# A nanobody on the sensor domain of a DeoR-like repressor

The surface this nanobody covers is built mostly from β-strands, with aromatic and aliphatic side chains in the middle and charged ones around the rim. It belongs to the DeoR-like transcriptional repressor C-terminal sensor domain-containing protein of Inconstantimicrobium porci. All structures and binding changes here are computed from modelled interfaces, not measured.

Target sequence: MADELSYHDNIDVYVLGGKMRCRGVCDDMMTLRQLEAMRFDKGFLTGYGVSSEYGLSNTSINTAALHKTVIENSISSVVLVPSYKIGRTGFSVVDEIEKISILITNKDADKLEIKKIKDKGIKVILV

Starting nanobody: DVQLVESGGGLVQPGGSLRLSCAASESGSDLYAVAWYRQGPGEQRELVAVIIGDDYILYADSVKGRFTISRDNAKNMVYLLMSNLRPEDTAVYYCNRPLYGPWGQGTQVTVSS

Predicted structure:
């Protein structure tokens, strides 16, 4: 249905339940409107940074809006980032950290920041 | 509901290399998001590597620089190339969609001098 979306190489979103991949210009209004009409089991997202204070963030306003829609329309949202992105904040905030279901990052992530994130009720998987 | 099947395990000496393969049980199935897990003797199953799409990859710290996850879209396969293997890498290795069950049989990797 939406599998003909154009791509940008800096966008990596995978959603289950709808079997949709964002393989194109996923940060324009046409793409966002398509996603708003869909519901997903799991949304897997990356990002520029994740912090307890600002949540998931990116460097593009349109990418952040797309990611917010995926989070809102998924039963479970999973953010996967390497440890150096923990405590880092990009220009465009995607959503509050409390909207994320699961965070997967490396064991060497900033322990204080991870604790703050866990304290907000987020399941954190350290790998 | 697609089941993923692991293969390529075996006995290898410390410092050796081994490549594991992950395939869908049905042809045409999508391996867009795949994770490798391992479970050592008496251990909990732990995440080792994740690949999403063509180039988003996350590794566990214990395997960074030694393991490489990759995708071959033409063959619809995901691989885990394990290099510089250590005895602590001994485990049953599983591939699955990230954060999904049920689990397959896995493939045994044994690193022994």
């Amino acid at each position: 249905m939406a599998d003909e979306l154009s791509y940008h190489d800096n966008i990596d979103v995978y959603v289950l339940g709808g079997k949709m991949r964002c393989r194109g210009v996923c940060d324009d209004m046409m793409t966002l409107r398509q996603l708003e009409a869909m519901r997903f089991d799991k949304g897997f997202l990356t990002g520029y940074g994740v912090s307890s204070e600002y949540g998931l963030s990116n460097t593009s306003i349109n990418t952040a809006a797309l990611h917010k829609t995926v989070i809102e329309n998924s039963i479970s949202s999973v953010v996967l980032v390497p440890s150096y992105k923990i405590g880092r904040t990009g220009f465009s905030v995607v959503d509050e950290i409390e909207k994320i279901s699961i965070l997967i990052t490396n064991k060497d992530a900033d322990k204080l920041e991870i604790k703050k994130i866990k304290d907000k009720g987020i399941k954190v998987i350290l790998v | 509901d697609v089941q993923l099947v692991e293969s390529g395990g075996g006995l290898v000496q410390p410092g050796g290399s081994l490549r594991l393969s992950c395939a869908a049980s049905e042809s045409g199935s999508d391996l867009y998001a795949v994770a490798w897990y391992r479970q050592g003797p008496g251990e909990q199953r732990e995440l080792v590597a994740v690949i999403i799409g063509d180039d988003y990859i996350l590794y566990a710290d214990s395997v960074k620089g030694r393991f490489t996850i990759s995708r071959d879209n033409a063959k619809n396969m995901v691989y885990l190339l394990m290099s510089n293997l250590r005895p602590e890498d001994t485990a049953v290795y599983y591939c699955n969609r990230p954060l999904y069950g049920p689990w397959g049989q896995g493939t045994q990797v044994t690193v022994s001098s």

Residues are numbered sequentially along each chain, not by an antibody scheme. Every trial mutates the running best, initially the starting nanobody, and is compared with it.

## Y14 and the middle of the sheet

Trial 1 makes A33G in CDR1, and predicted affinity falls. The binder's A33 packs against target Y14, whereas the glycine variant has no reliable pose. Losing the methyl group may both remove packing and loosen the backbone. The starting design stays.

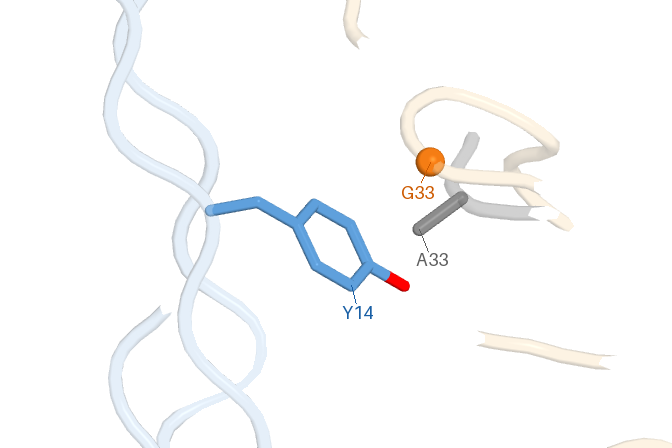
A33G beside target Y14, with the old side chain in gray, the new one in orange and target residues in blue. Only one of the repeated predictions is pictured each time, with dashes for its possible hydrogen bonds; the text counts only contacts that most of the models share.

Trial 2, Y32G/Y56F, is predicted to stabilize the complex and becomes the running best. In CDR1, Y32 lies against target Y14 and R21, while glycine only grazes Y14. In CDR2, F56 gives up the tyrosine's hydrogen bonds to the backbone of target L80 and V81, but packs against T46, L80 and V81. The binder repositions, perhaps into a better nonpolar fit, though neither mutation can be credited alone.

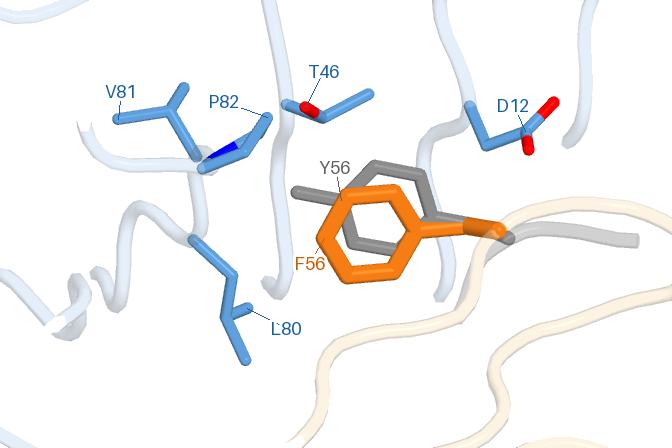
Y56F with target D12, T46, L80, V81 and P82.

With L58I/Y59I in CDR2, trial 3, predicted affinity falls. The pose moves, and position 58 trades target P82 and V127 for L80 and V81 while keeping I104. Position 59 still hydrogen-bonds to target N106 through its backbone, which needs no particular side chain. Other contacts appear too, so the loss has no clear explanation. The pair is dropped.

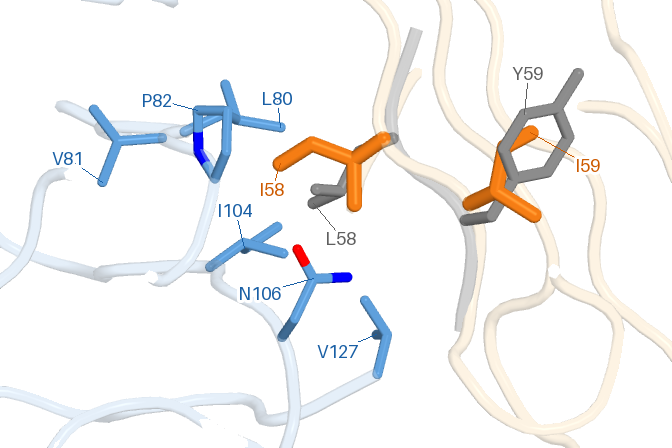
L58I/Y59I with target L80, V81, P82, I104, N106 and V127.

## D12 and the patch beneath CDR3

Trial 4 combines G28I in CDR1 with D55G in CDR2 and is predicted to destabilize the complex greatly. G28 has no lasting target contact, and D55 sits near the like charge of target D12. The variant cannot be placed with confidence. Moving glycines changes how loops can bend, which may matter, but the two effects are not separated.

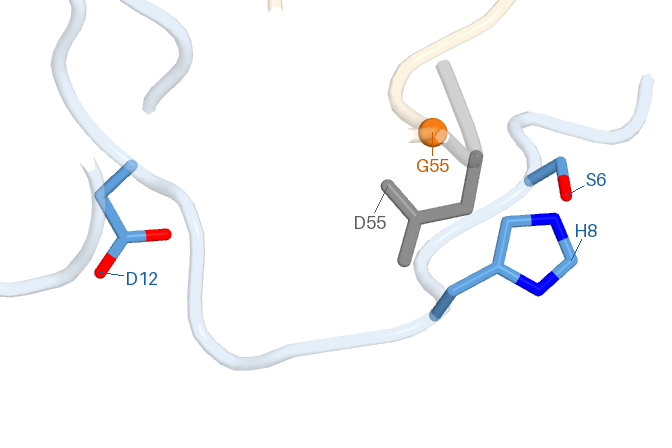
D55G with target S6, H8 and D12.

Predicted affinity falls sharply in trial 5, L99Q. This CDR3 leucine rests on target V78, I102 and I104, and with glutamine no dependable pose emerges. An amide probably suits that aliphatic patch poorly, since it would shed water without finding hydrogen-bond partners. Leucine stays.

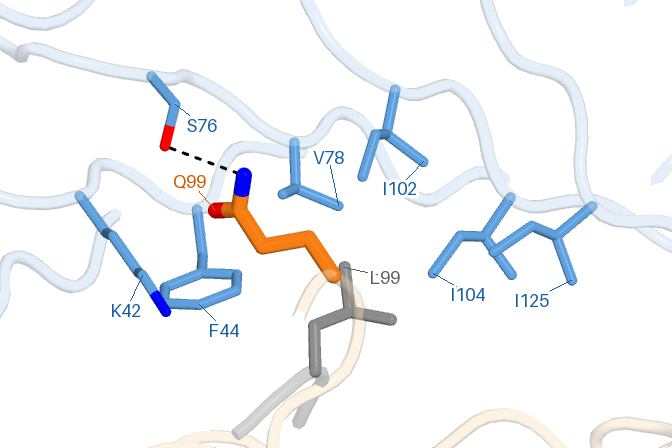
L99Q with target residues including V78, I102 and I104.

Trial 6, V34I/D55G/P98L, is predicted to destabilize the complex. Position 34 in CDR1 makes no steady target contact as either residue, and G55 makes none. In CDR3, L98 keeps the proline's contact with target F44 and adds I104, while the binder's A33 loses Y14. These mixed changes point to no single cause, and the set is discarded.

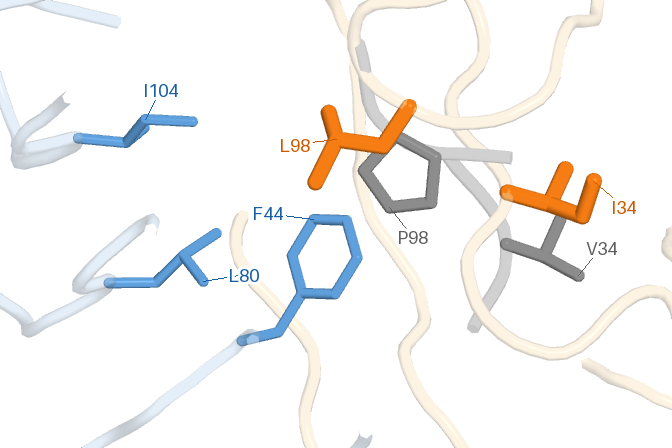
P98L and V34I with target F44, L80 and I104.

Trial 7 makes D55G alone, and predicted affinity falls. The like-charge pairing with target D12 gives way to a faint touch, and the binder's L99 gains target I125 and a backbone hydrogen bond to K42. The contacts do not account for the loss; added loop flexibility is one possibility. The trial 2 design remains the running best.

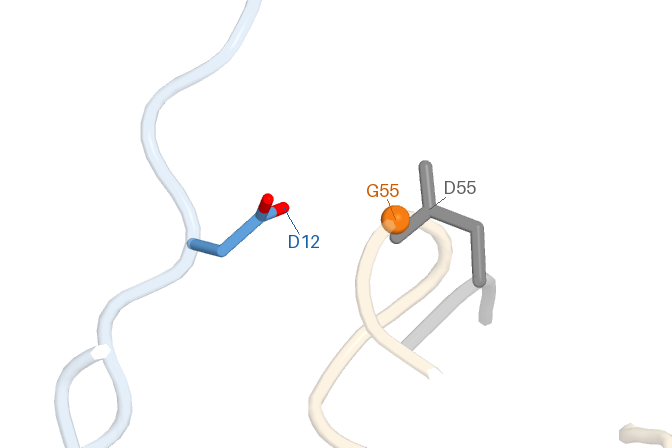
D55G beside target D12.

## The loops around Y14 and F44

In trial 8, G32V/I52L/P98L, predicted affinity rises. V32 packs against target Y14, which glycine only brushed. In CDR2, L52 keeps the isoleucine's contacts with target Y14 and F44 but loses L80, and L98 again adds I104 to F44. The pose shifts, and the binder's A33 leaves Y14. Extra nonpolar surface at 32 and 98 plausibly helps, although the gain belongs to the set. All three are carried forward.

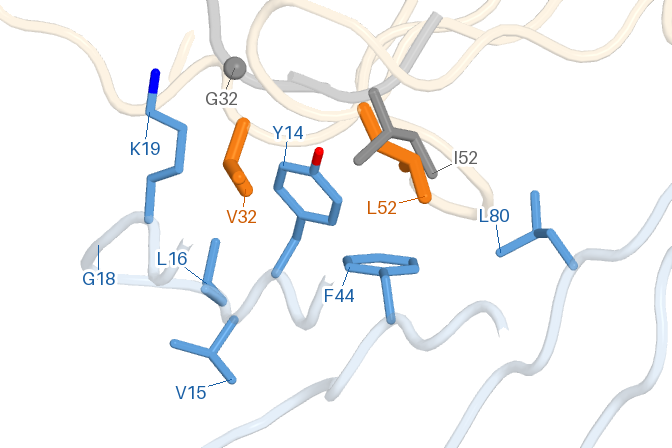
I52L and G32V with target residues including Y14, L16, F44 and L80.

Trial 9 makes D55G on this background, and it is predicted to stabilize the complex. Here D55 is still near target D12, but also hydrogen-bonds to Y14 and forms a salt bridge with R21. Glycine gives these up and merely skims L16. As the binder resettles, its D30 gains packing on target R23 and a hydrogen bond to the G24 backbone, and its V32 reaches D12.

The contrast with trial 7 suggests that removing the aspartate pays only when the surrounding loops can take up a better pose. This design becomes the running best.

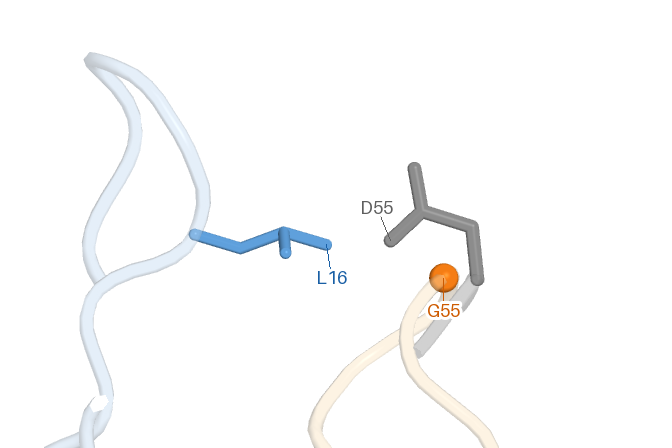
D55G near target L16, with the old binder laid onto the new pose.

## I104, K42 and their neighbors

Trial 10, L58W/L99E, is predicted to destabilize the complex severely. The binder's L58 packs against target P82 and I104, and L99 against K42, V78 and I102; the variant has no trustworthy pose. Tryptophan may be too bulky, and glutamate would bring charge to a largely nonpolar patch, despite the nearby lysine. Both leucines stay.

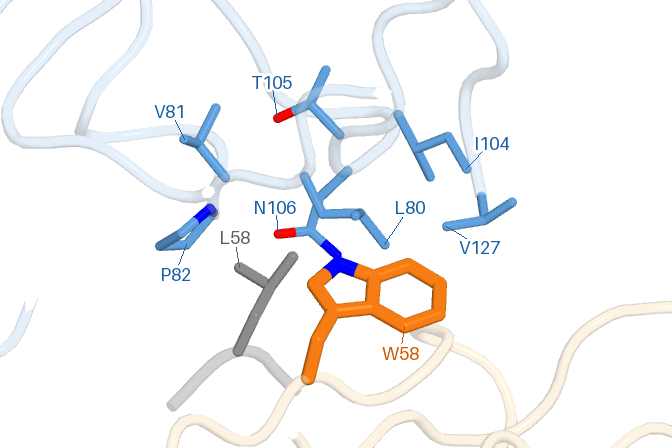
L58W with target residues including P82, I104 and V127.

Predicted affinity falls steeply with R97I/L99K in CDR3, trial 11. R97 forms a salt bridge with target D12 and a hydrogen bond to the N10 backbone, whereas isoleucine scarcely reaches F44. K99 exchanges the leucine's packing for a position near the like charge of target K123. The pose shifts and the CDR1 contacts gained in trial 9 vanish. Either mutation could be costly, and neither is kept.

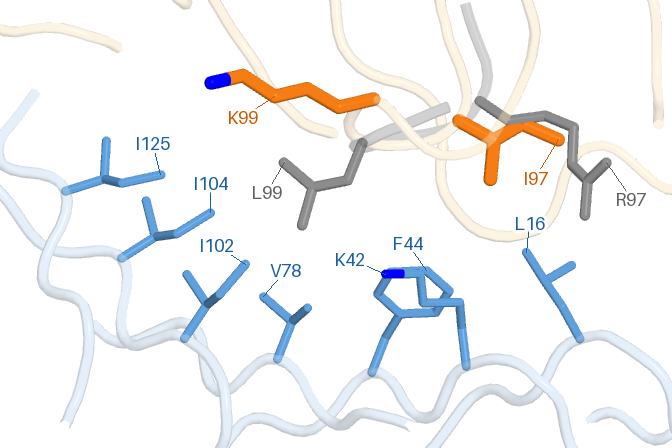
R97I/L99K with target residues including K42, F44, V78 and I102.

## The strands bearing Y14 and R21

For trial 12, G53E in CDR2, predicted affinity falls a long way. G53 hardly touches target Y14, while glutamate packs against R21 and forms a salt bridge with it. However, the binder's D30 loses its bond to target G24, and V32 loses D12 and V13. The new ion pair apparently cannot repay the disturbance to CDR1, so glycine stays.

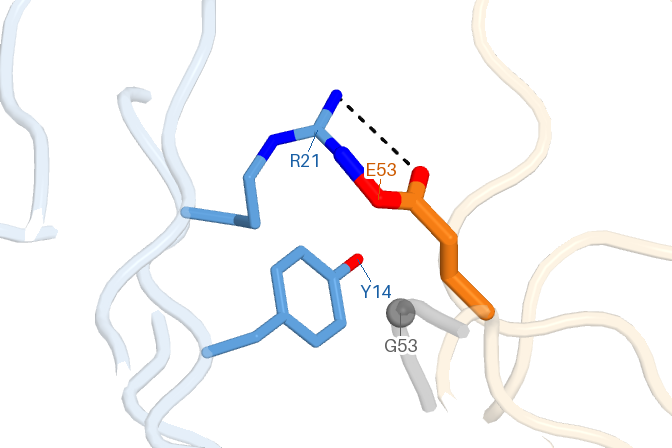
G53E with target Y14 and R21.

Trial 13, V32S, is predicted to destabilize the complex strongly. In the running best, V32 nestles among target D12, V13, Y14, C22, R23 and F44. Serine keeps only a glancing contact with Y14, and the binder's D30 loses R23 and G24. Glycine served in an earlier pose, but this one seems to depend on valine's branched, nonpolar shape, which is retained.

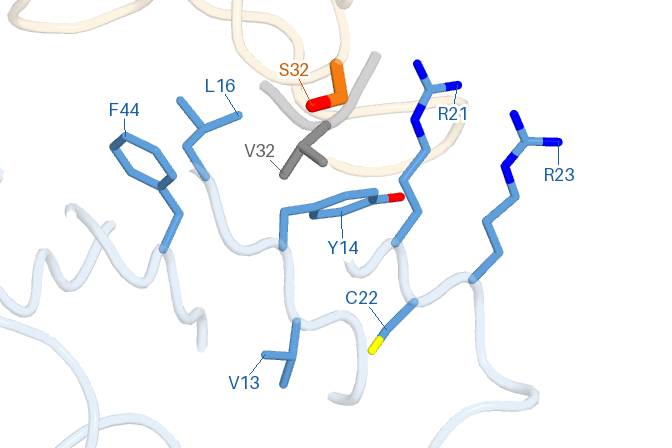
V32S with target residues including V13, Y14, C22, R23 and F44.

L52F, trial 14, brings a large fall in predicted affinity. Leucine now contacts only target F44, while phenylalanine also reaches Y14, L16 and L80. Meanwhile the binder's D30 loses its bond to target G24, V32 loses V13, and V50 loses L80. The larger ring probably gains its contacts by displacing its neighbors, and it is not adopted.

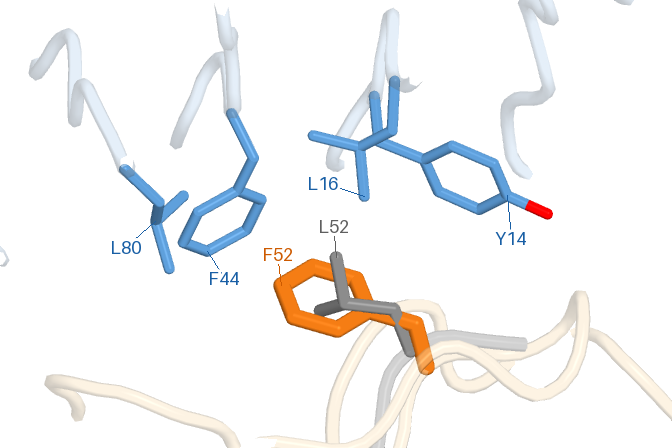
L52F with target Y14, L16, F44 and L80, the old binder laid onto the new pose.

## The rim at N10, D12 and D41

Trial 15 pairs L58Q with Y100F, and predicted affinity falls markedly. Y100 in CDR3 lies against target N10, D12, D41 and K42 and hydrogen-bonds to D41. Phenylalanine lacks the hydroxyl, and glutamine puts a polar group where L58 meets target P82 and I104. With no credible pose for the variant, their shares of the loss are unknown. The pair is set aside.

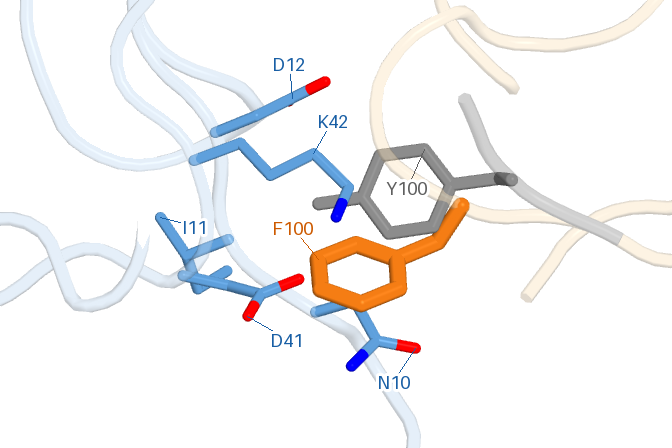
Y100F with target N10, I11, D12, D41 and K42, the variant laid onto the earlier design's pose.

Trial 16, R97S, is predicted to destabilize the complex. Serine makes no steady target contact, so the bonds to target D12 and N10 disappear, along with an unfavorable approach to R23. The binder shifts: its L98 and Y100 find new partners, but D30 and V32 lose their trial 9 gains. As in trial 11, arginine appears to help hold the pose, and it stays.

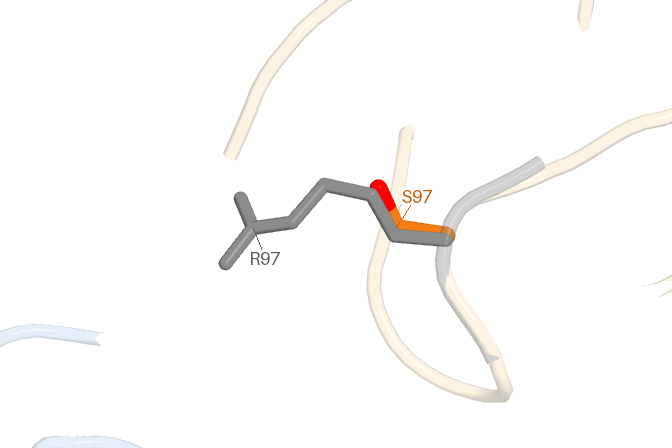
R97S, with the old binder laid onto the new pose and no target residue close enough to be drawn.

With L99F/Y100M, trial 17, predicted affinity falls. F99 keeps target V78 and I102 and exchanges K42 for I104 and I125, a chemically reasonable match. M100 packs against target L16 and K42 but loses the hydrogen bond to D41, and the same CDR1 contacts are lost again. The cost may lie at the rim, though neither mutation is tested alone.

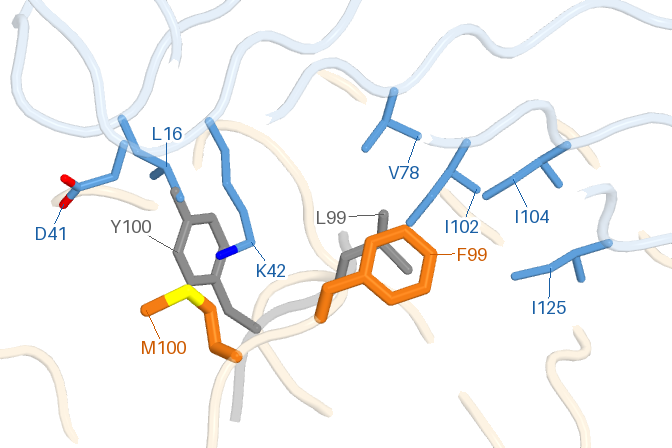
L99F/Y100M with target residues including L16, D41, K42, V78, I102 and I125.

## What this target wants from a binder

The best design overall comes from trial 9 and carries Y32V/I52L/D55G/Y56F/P98L relative to the start. Its interface is modelled with confidence, and its predicted affinity is far higher than the starting nanobody's.

Final nanobody: DVQLVESGGGLVQPGGSLRLSCAASESGSDLVAVAWYRQGPGEQRELVAVILGDGFILYADSVKGRFTISRDNAKNMVYLLMSNLRPEDTAVYYCNRLLYGPWGQGTQVTVSS

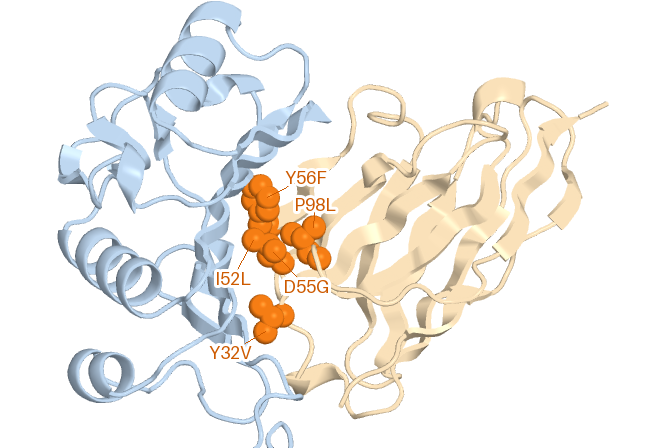
The whole final complex, target in pale blue and binder in pale orange, with side chains that differ from the start as orange spheres.

The predictions favor a nonpolar center of closely matched size. The binder's V32 fits beside target Y14 and F44, L52 meets F44, F56 covers T46 and L80, L58 and L98 share I104, and L99 covers V78 and I102. Single mutations support positions 32, 52 and 99 most directly.

At the rim, they favor polar side chains with specific partners: the binder's R97 with target D12 and, on less direct evidence, Y100 with D41 and D30 with the G24 backbone. Glycine suits position 53 and, in the final loop arrangement, position 55.

They disfavor polar replacements at 32 and 99, an aromatic ring at 52 and glutamate at 53. On this surface, a new contact is predicted to be a poor bargain when it pulls CDR1 away from the target.